Mutations in an antibody Fv against a Clostridium DUF2922 protein

The target is a DUF2922 domain-containing protein from Clostridium.

Target sequence: MIERTARMAFKDVAGKKTNLTIKDVKQDVLDADISALMNSVITNKLLQTESGDLIEMLEAHVITKETKKVDL

Starting antibody Fv: VH: EVQLVQSGAEVKKPGESLKISCKGSGYDFSKYMMGWVRQMPGKGLEWMGDIVERFSLITYSEKFKVQVTISADKSISTAYLQWSSLKASDTAMYYCARHNNSLLLGILLGFAYWGQGTLVTVSS VL: DIVMTQTPLSLSVTPGQPASISCRSSQSLLYSDGYTPVHWYLQKPGQSPQLLIYKVSNRASGVPDRFSGSGSGTDFTLKISRVEAEDVGVYYCSQGRGFTTTFGQGTKVEIK

This is the structural model for those sequences.
């Protein structure tokens, strides 16, 4: 079983880092799709911290986990 | 032309499961935020949640997050709203609605496109 | 969650007269860049809702210019300069802050 998670990191107005995590990301998701989503999060004010708005995209990762059942 | 076509009216009993559908056509289904909105008889609009299929991104209203499951099937451009066990209080009209812009391409400017509604009646 | 409170909840108007509907949010919806995710919908009898005004003051496609929206921060207003028979229905304001949407209770507009 293959599980893909996108973790997107942002900086808020106070300079603090926060993350948006999306599970079950499709294999065919492009780097450009993730970049556009991160821009939309900032532009549409979709995520906020206690300090206020997100102002900057810091980094993003797609984490792939493979789980294989072993027959005993 | 953008169209949202919902499945037909349902008459159910308490405890039964149900899955209703909304087929979106005339646009790139996977990249737009599609929401579900409940309207109880004689009452106002209540947002239940959204899905963006491209990212498997699902957001629920706190009120509905344990009540329903939102999903989609890209291969047939269809979003779903599902109950595992219906209650009489689930009797309502259910609308699907799509935001006017793609989440990836612009500013979200409200629900510009609406399905015709699916009437769900749950009674013993 | 952000609560949207509409007043009045019911409005009976003589044809040709103006109407005004207020919507108040429980938190400010004004961002430093002017983004304000407040929208208005009309649900005519027996119909699905339709987008009327988006982002406070912008008319959706096909909406007559007798409809106007205004407001800032927590207070928003929908005005109909001259109410016509086709304007009968329930008007909803909404907000779209975060990944969420909240509707007001609705204002039923009827013709006297």
């Amino acid at each position: 079983m293959i599980e893909r998670t996108a973790r997107m990191a942002f900086k808020d107005v106070a300079g603090k880092k926060t993350n948006l995590t999306i599970k079950d990301v499709k294999q065919d998701v492009l780097d450009a799709d993730i970049s556009a989503l991160m821009n939309s999060v900032i532009t549409n004010k979709l995520l906020q911290t206690e300090s206020g708005d997100l102002i900057e995209m810091l980094e993003a990762h797609v984490i792939t986990k493979e789980t294989k059942k072993v027959d005993l | 032309e953008v169209q949202l076509v919902q499945s037909g009216a349902e008459v159910k009993k308490p405890g039964e499961s149900l899955k209703i559908s909304c087929k979106g056509s005339g646009y790139d289904f996977s990249k737009y935020m599609m929401g579900w909105v409940r309207q109880m008889p004689g009452k106002g609009l209540e947002w239940m949640g959204d899905i963006v299929e491209r990212f498997s991104l699902i957001t629920y209203s706190e009120k509905f997050k344990v009540q329903v499951t939102i999903s989609a099937d890209k291969s047939i451009s269809t979003a779903y709203l599902q109950w595992s066990s219906l209650k009489a209080s689930d009797t309502a009209m259910y609308y699907c609605a799509r935001h006017n812009n793609s989440l990836l391409l612009g500013i979200l400017l409200g629900f510009a496109y609406w399905g015709q509604g699916t009437l769900v009646t749950v009674s013993s | 969650d952000i609560v949207m409170t509409q007043t009045p909840l019911s409005l009976s108007v003589t044809p040709g007269q103006p109407a005004s509907i207020s919507c108040r949010s429980s938190q400010s919806l004004l961002y430093s860049d002017g983004y304000t995710p407040v929208h208005w919908y009309l649900q005519k009898p027996g119909q699905s809702p339709q987008l009327l005004i988006y982002k406070v003051s912008n008319r959706a496609s096909g909406v007559p210019d007798r409809f106007s929206g205004s407001g800032s921060g927590t207070d928003f207003t929908l005005k109909i300069s001259r109410v016509e028979a086709e304007d009968v229905g329930v008007y909803y304001c909404s907000q779209g802050r975060g990944f969420t949407t909240t509707f007001g209770q609705g204002t039923k507009v009827e013709i006297k």

All structures and binding outcomes here are computed predictions, based on how a model rates the interface, and none is measured.

The first step mutates L to N at position H:103 (H: and L: mark the antibody's heavy and light chains, each numbered sequentially; target residues have no prefix). Predicted affinity is lower, so the starting design remains the running best. H:L103 rests against L37 and S40 in a target helix, and its backbone hydrogen-bonds to S40. The variant cannot be placed reliably, but a polar amide is probably a poor partner for the hydrocarbon of L37.

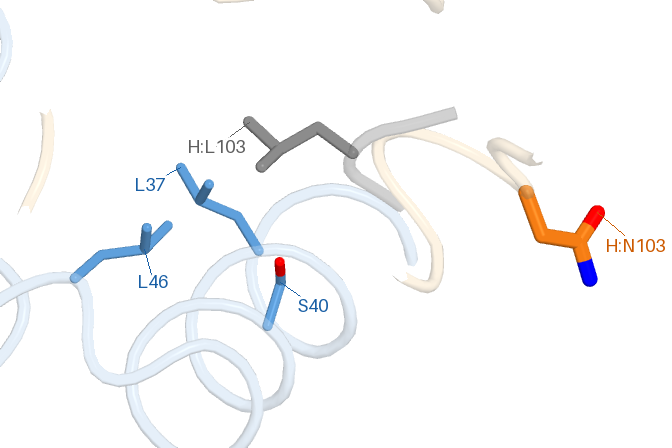
L to N at position H:103, overlaid on the earlier pose, with the old side chain gray, the new one orange and target L37, S40 and L46 blue. In every panel, a dashed line is a polar contact in that particular model; the text follows the consensus of the predictions, so the two can differ.

With F to D at position H:55, the design ranks far lower. H:F55 lies against D33 and L37, whereas the aspartate variant has no dependable pose. The mutation likely removes nonpolar cover from L37 while bringing a negative charge toward the acidic D33.

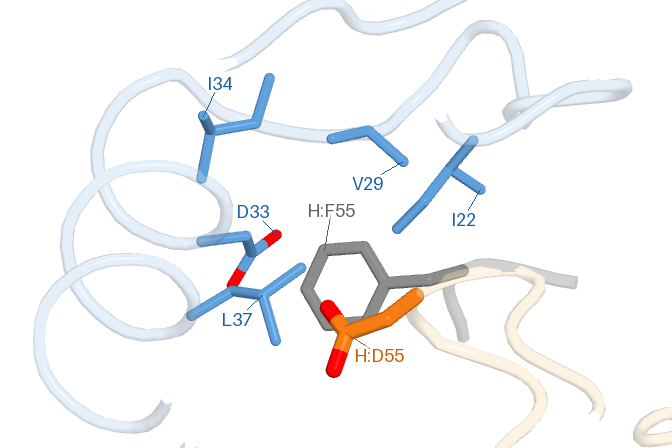
F to D at position H:55, overlaid on the earlier pose, with target I22, V29, D33, I34 and L37.

R to Y at position H:54 gives stronger predicted binding and is carried into the running best. The arginine forms salt bridges with D28 and D33, hydrogen-bonds to the D28 backbone and touches V29. The tyrosine packs against V29 and D33, with hydrogen bonds to D33 and the L30 backbone. Elsewhere, H:L104 gains packing with D33, and L:R97 with Q48. A ring with a polar tip appears to suit this patch better than a flexible cation, despite the nearby acids.

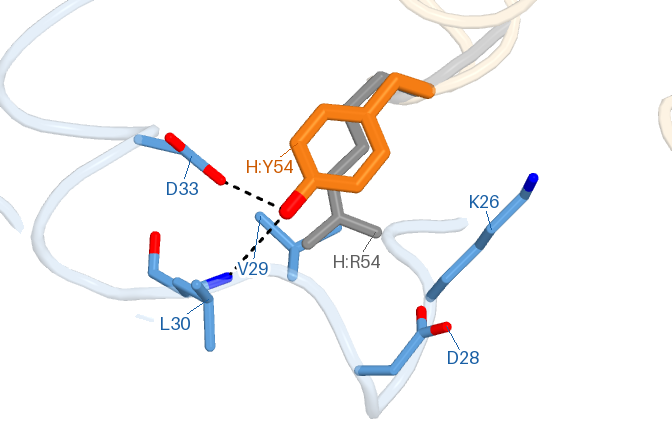
R to Y at position H:54, with target D28, V29, L30 and D33.

The next step, Y to N at position L:31, ranks far below the new running best. L:Y31 spans K45, Q48 and D53 in a target loop. A shorter side chain may give up packing that this version of the antibody relies on, though the variant's placement is too uncertain to show it.

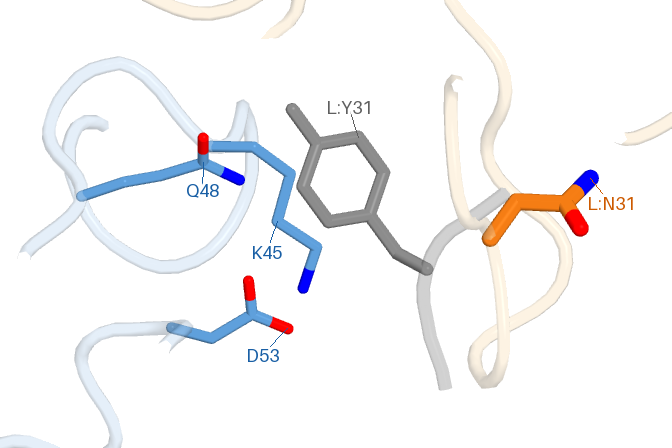
Y to N at position L:31, overlaid on the earlier pose, with target K45, Q48 and D53.

For F to Y at position L:99, predicted affinity is much lower. L:F99 sits against L20 and L46 and shares a backbone hydrogen bond with L46. No trustworthy arrangement emerges for tyrosine. Its only addition is a hydroxyl, which would plausibly be costly to bury among leucine side chains that cannot hydrogen-bond to it.

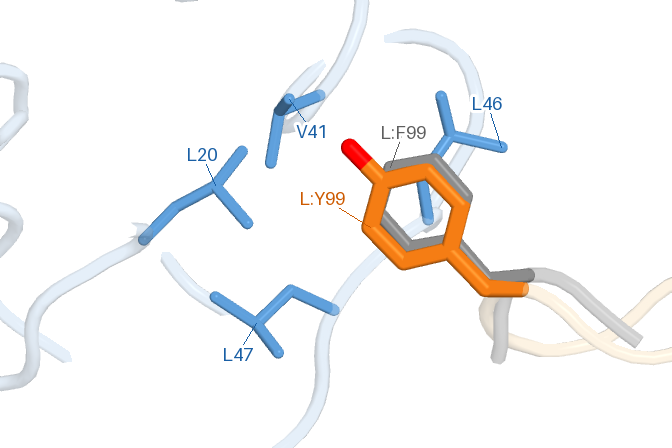
F to Y at position L:99, with target L20, V41, L46 and L47.

Mutating D to Q at position L:33 makes predicted binding far weaker. L:D33 forms a salt bridge with K45, and the glutamine's contacts are unresolved. A neutral amide cannot balance the lysine's charge, so loss of the ion pair is the likely cause.

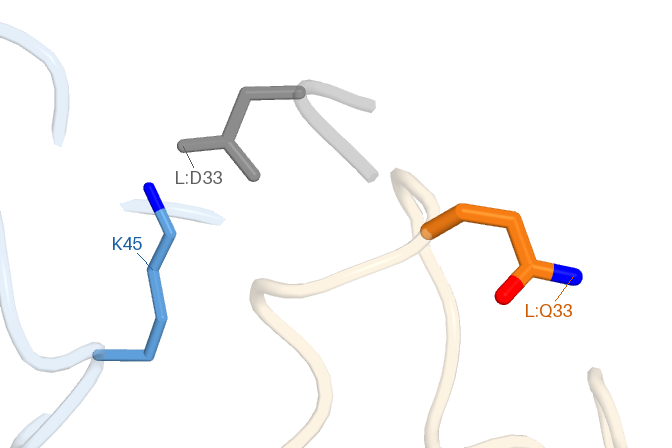
D to Q at position L:33, overlaid on the earlier pose, with target K45.

Y to Q at position L:31 ranks far lower, and the variant has no reliable pose. Glutamine reaches farther than asparagine, yet in this background neither amide seems able to replace the ring's contact with K45, Q48 and D53.

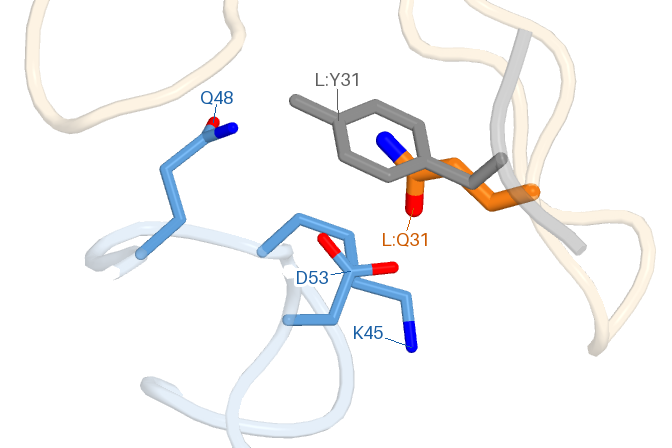
Y to Q at position L:31, with target K45, Q48 and D53.

S to D at position L:32 leaves predicted affinity about the same, and the running best keeps its serine. L:S32 only grazes D53, and the aspartate makes no lasting contact with the target. L:Y31 also loses its packing with Q48, apparently at little cost.

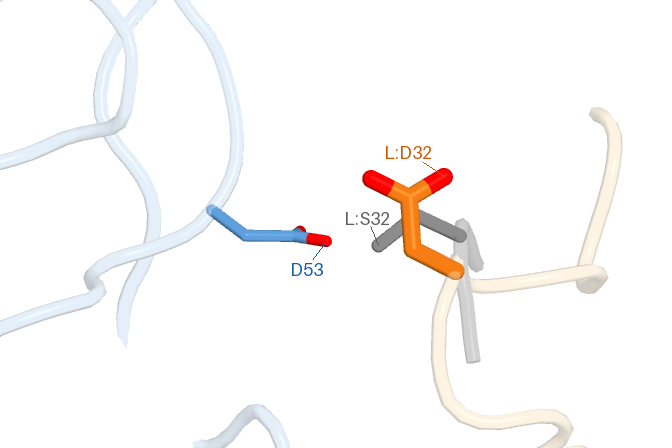
S to D at position L:32, with target D53.

After G to L at position L:96, the design ranks higher and becomes the running best. Glycine has no side chain to offer and makes no stable contact, whereas leucine reaches L46. H:F55 also picks up contact with I34. The gain probably comes from filling unused space beside a hydrophobic target residue.

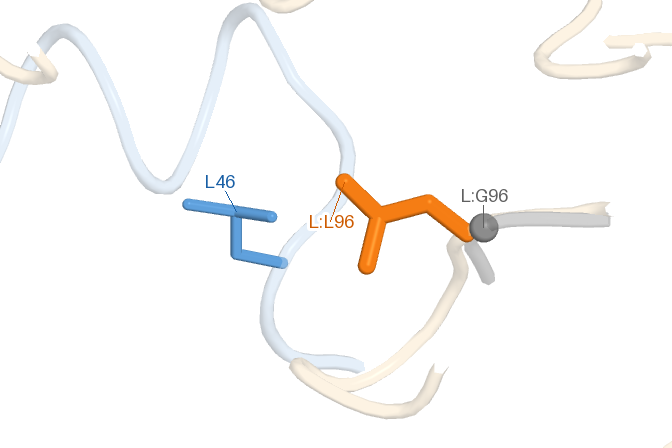
G to L at position L:96, with target L46.

F to I at position L:99 yields much weaker predicted binding. In the running best, L:F99 contacts L20, V41 and L46 and keeps its backbone hydrogen bond to L46. Isoleucine retains only the packing with L46. The losses spread: L:L96 parts from L46, H:F55 from I34, and H:Y54 from the L30 backbone. Taken with the tyrosine result, this suggests that the site needs both the shape of a ring and a wholly nonpolar side chain.

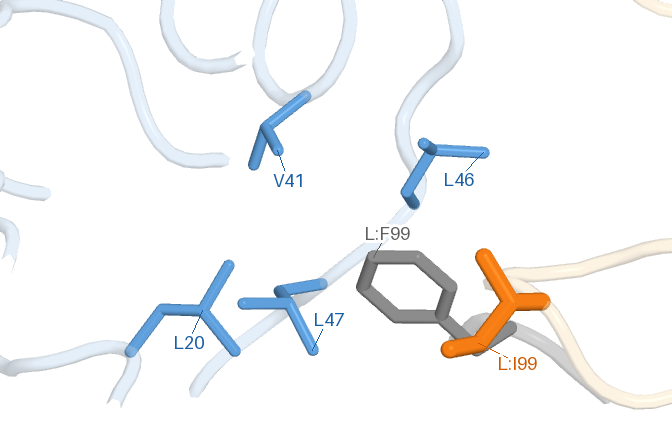
F to I at position L:99, with target L20, V41, L46 and L47.

With Y to A at position L:35, the ranking is essentially unchanged, and the tyrosine stays. L:Y35 leans on N44 and K45, while alanine just brushes K45. A large residue can evidently sit in the interface and add little to predicted affinity.

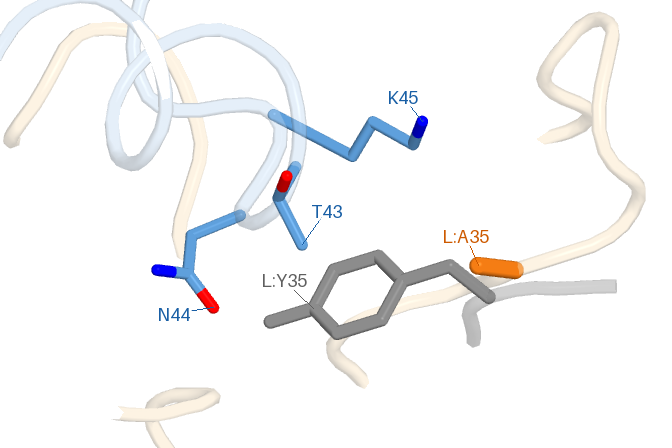
Y to A at position L:35, with target T43, N44 and K45.

I to L at position H:107 gives higher predicted affinity and joins the running best. Both isomers pack against T43, so the contacts do not explain the difference. Moving the branch away from the backbone may let the loop settle more easily.

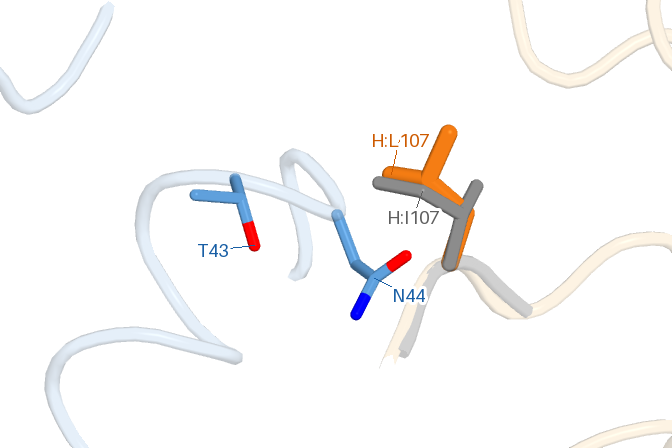
I to L at position H:107, with target T43 and N44.

Y to N at position L:31 now recurs on a design carrying L:L96 and H:L107. It ranks about level with the running best and is not adopted. The tyrosine touches K45 and D53; asparagine keeps only K45, while L:R97 gains a salt bridge with D53. That ion pair may compensate for the missing ring. The contrast with the earlier step shows that a mutation's cost can depend on the rest of the design, although neither intervening mutation can be singled out as the cause.

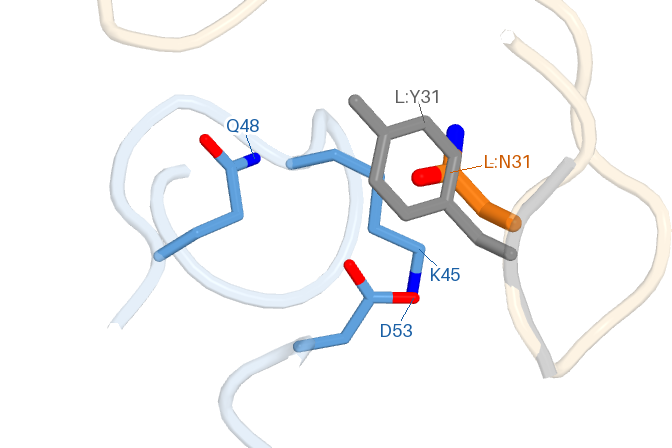
Y to N at position L:31, with target K45, Q48 and D53.

For F to H at position H:55, predicted binding is far weaker. H:F55 now covers V29, D33 and L37, and the histidine's placement is uncertain. Histidine keeps an aromatic ring but is smaller and more polar. Like the aspartate result, this points to a need for a broad hydrophobic surface here.

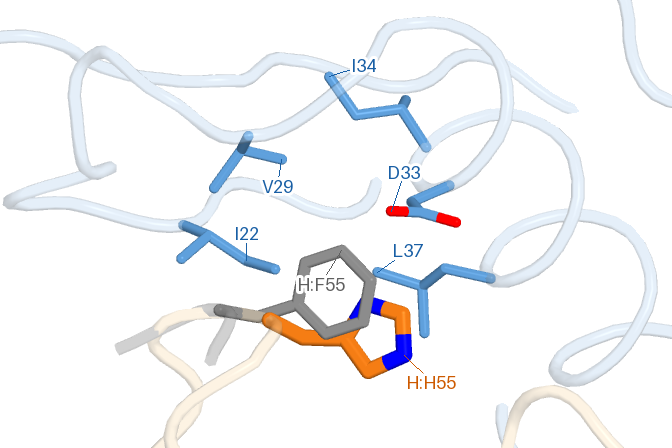
F to H at position H:55, overlaid on the earlier pose, with target I22, V29, D33, I34 and L37.

V to W at position H:52 ranks far below the running best. The valine has no consistent contact with the target, while tryptophan reaches L37. H:L103 leaves L37 and meets L46, and H:L107 gains contact with N44, but H:Y54 loses both its V29 packing and its hydrogen bond to L30. The bulky indole seems to win its contact by displacing better-placed neighbors.

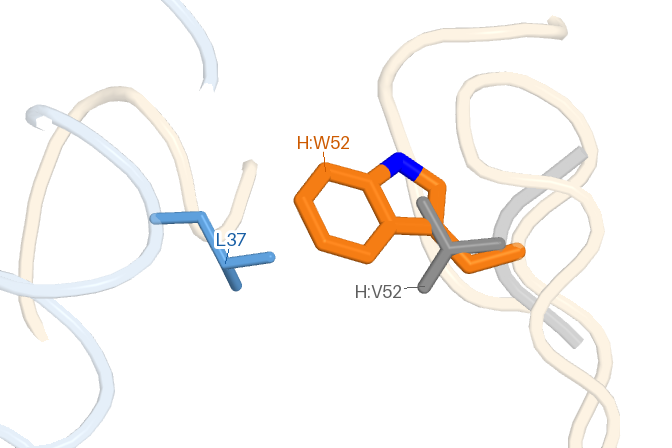
V to W at position H:52, with target L37.

The best design overall combines R to Y at position H:54, G to L at position L:96 and I to L at position H:107. It ranks far higher than the start, and its interface is predicted with moderate confidence.

Final sequence: VH: EVQLVQSGAEVKKPGESLKISCKGSGYDFSKYMMGWVRQMPGKGLEWMGDIVEYFSLITYSEKFKVQVTISADKSISTAYLQWSSLKASDTAMYYCARHNNSLLLGLLLGFAYWGQGTLVTVSS VL: DIVMTQTPLSLSVTPGQPASISCRSSQSLLYSDGYTPVHWYLQKPGQSPQLLIYKVSNRASGVPDRFSGSGSGTDFTLKISRVEAEDVGVYYCSQLRGFTTTFGQGTKVEIK

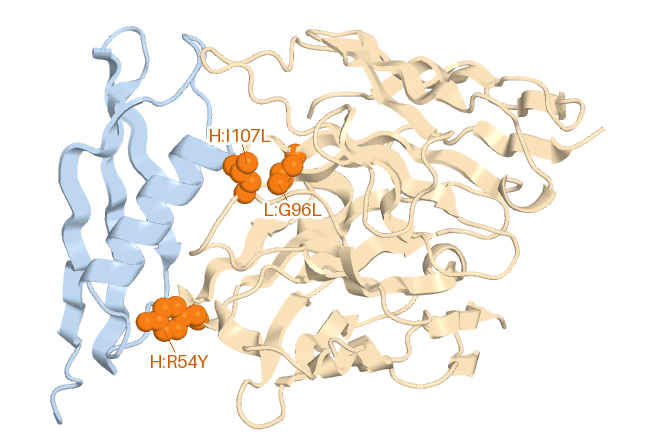
The whole final complex, with the target pale blue, the antibody pale orange and side chains that differ from the start as orange spheres.

Against this target, the predictions favor hydrophobic cover around L37 and L46, bordered by specific polar contacts. Near V29, D33 and L37, they prefer phenylalanine at H:55, leucine at H:103 and a tyrosine at H:54 that both packs and hydrogen-bonds. Around L46 they prefer phenylalanine at L:99 and leucine at L:96, with a negative charge at L:33 for K45 and leucine at H:107 against T43. Tyrosine is the safer choice at L:31, though its importance depends on the background, while L:32 and L:35 tolerate the substitutions tried.

The predictions disfavor polar side chains at H:55 and H:103, an added hydroxyl or a branched aliphatic replacement at L:99, and loss of the charge at L:33. Extra bulk is favored where it appears to fill free space, as at L:96, and is best avoided where it unsettles existing contacts, as tryptophan does at H:52.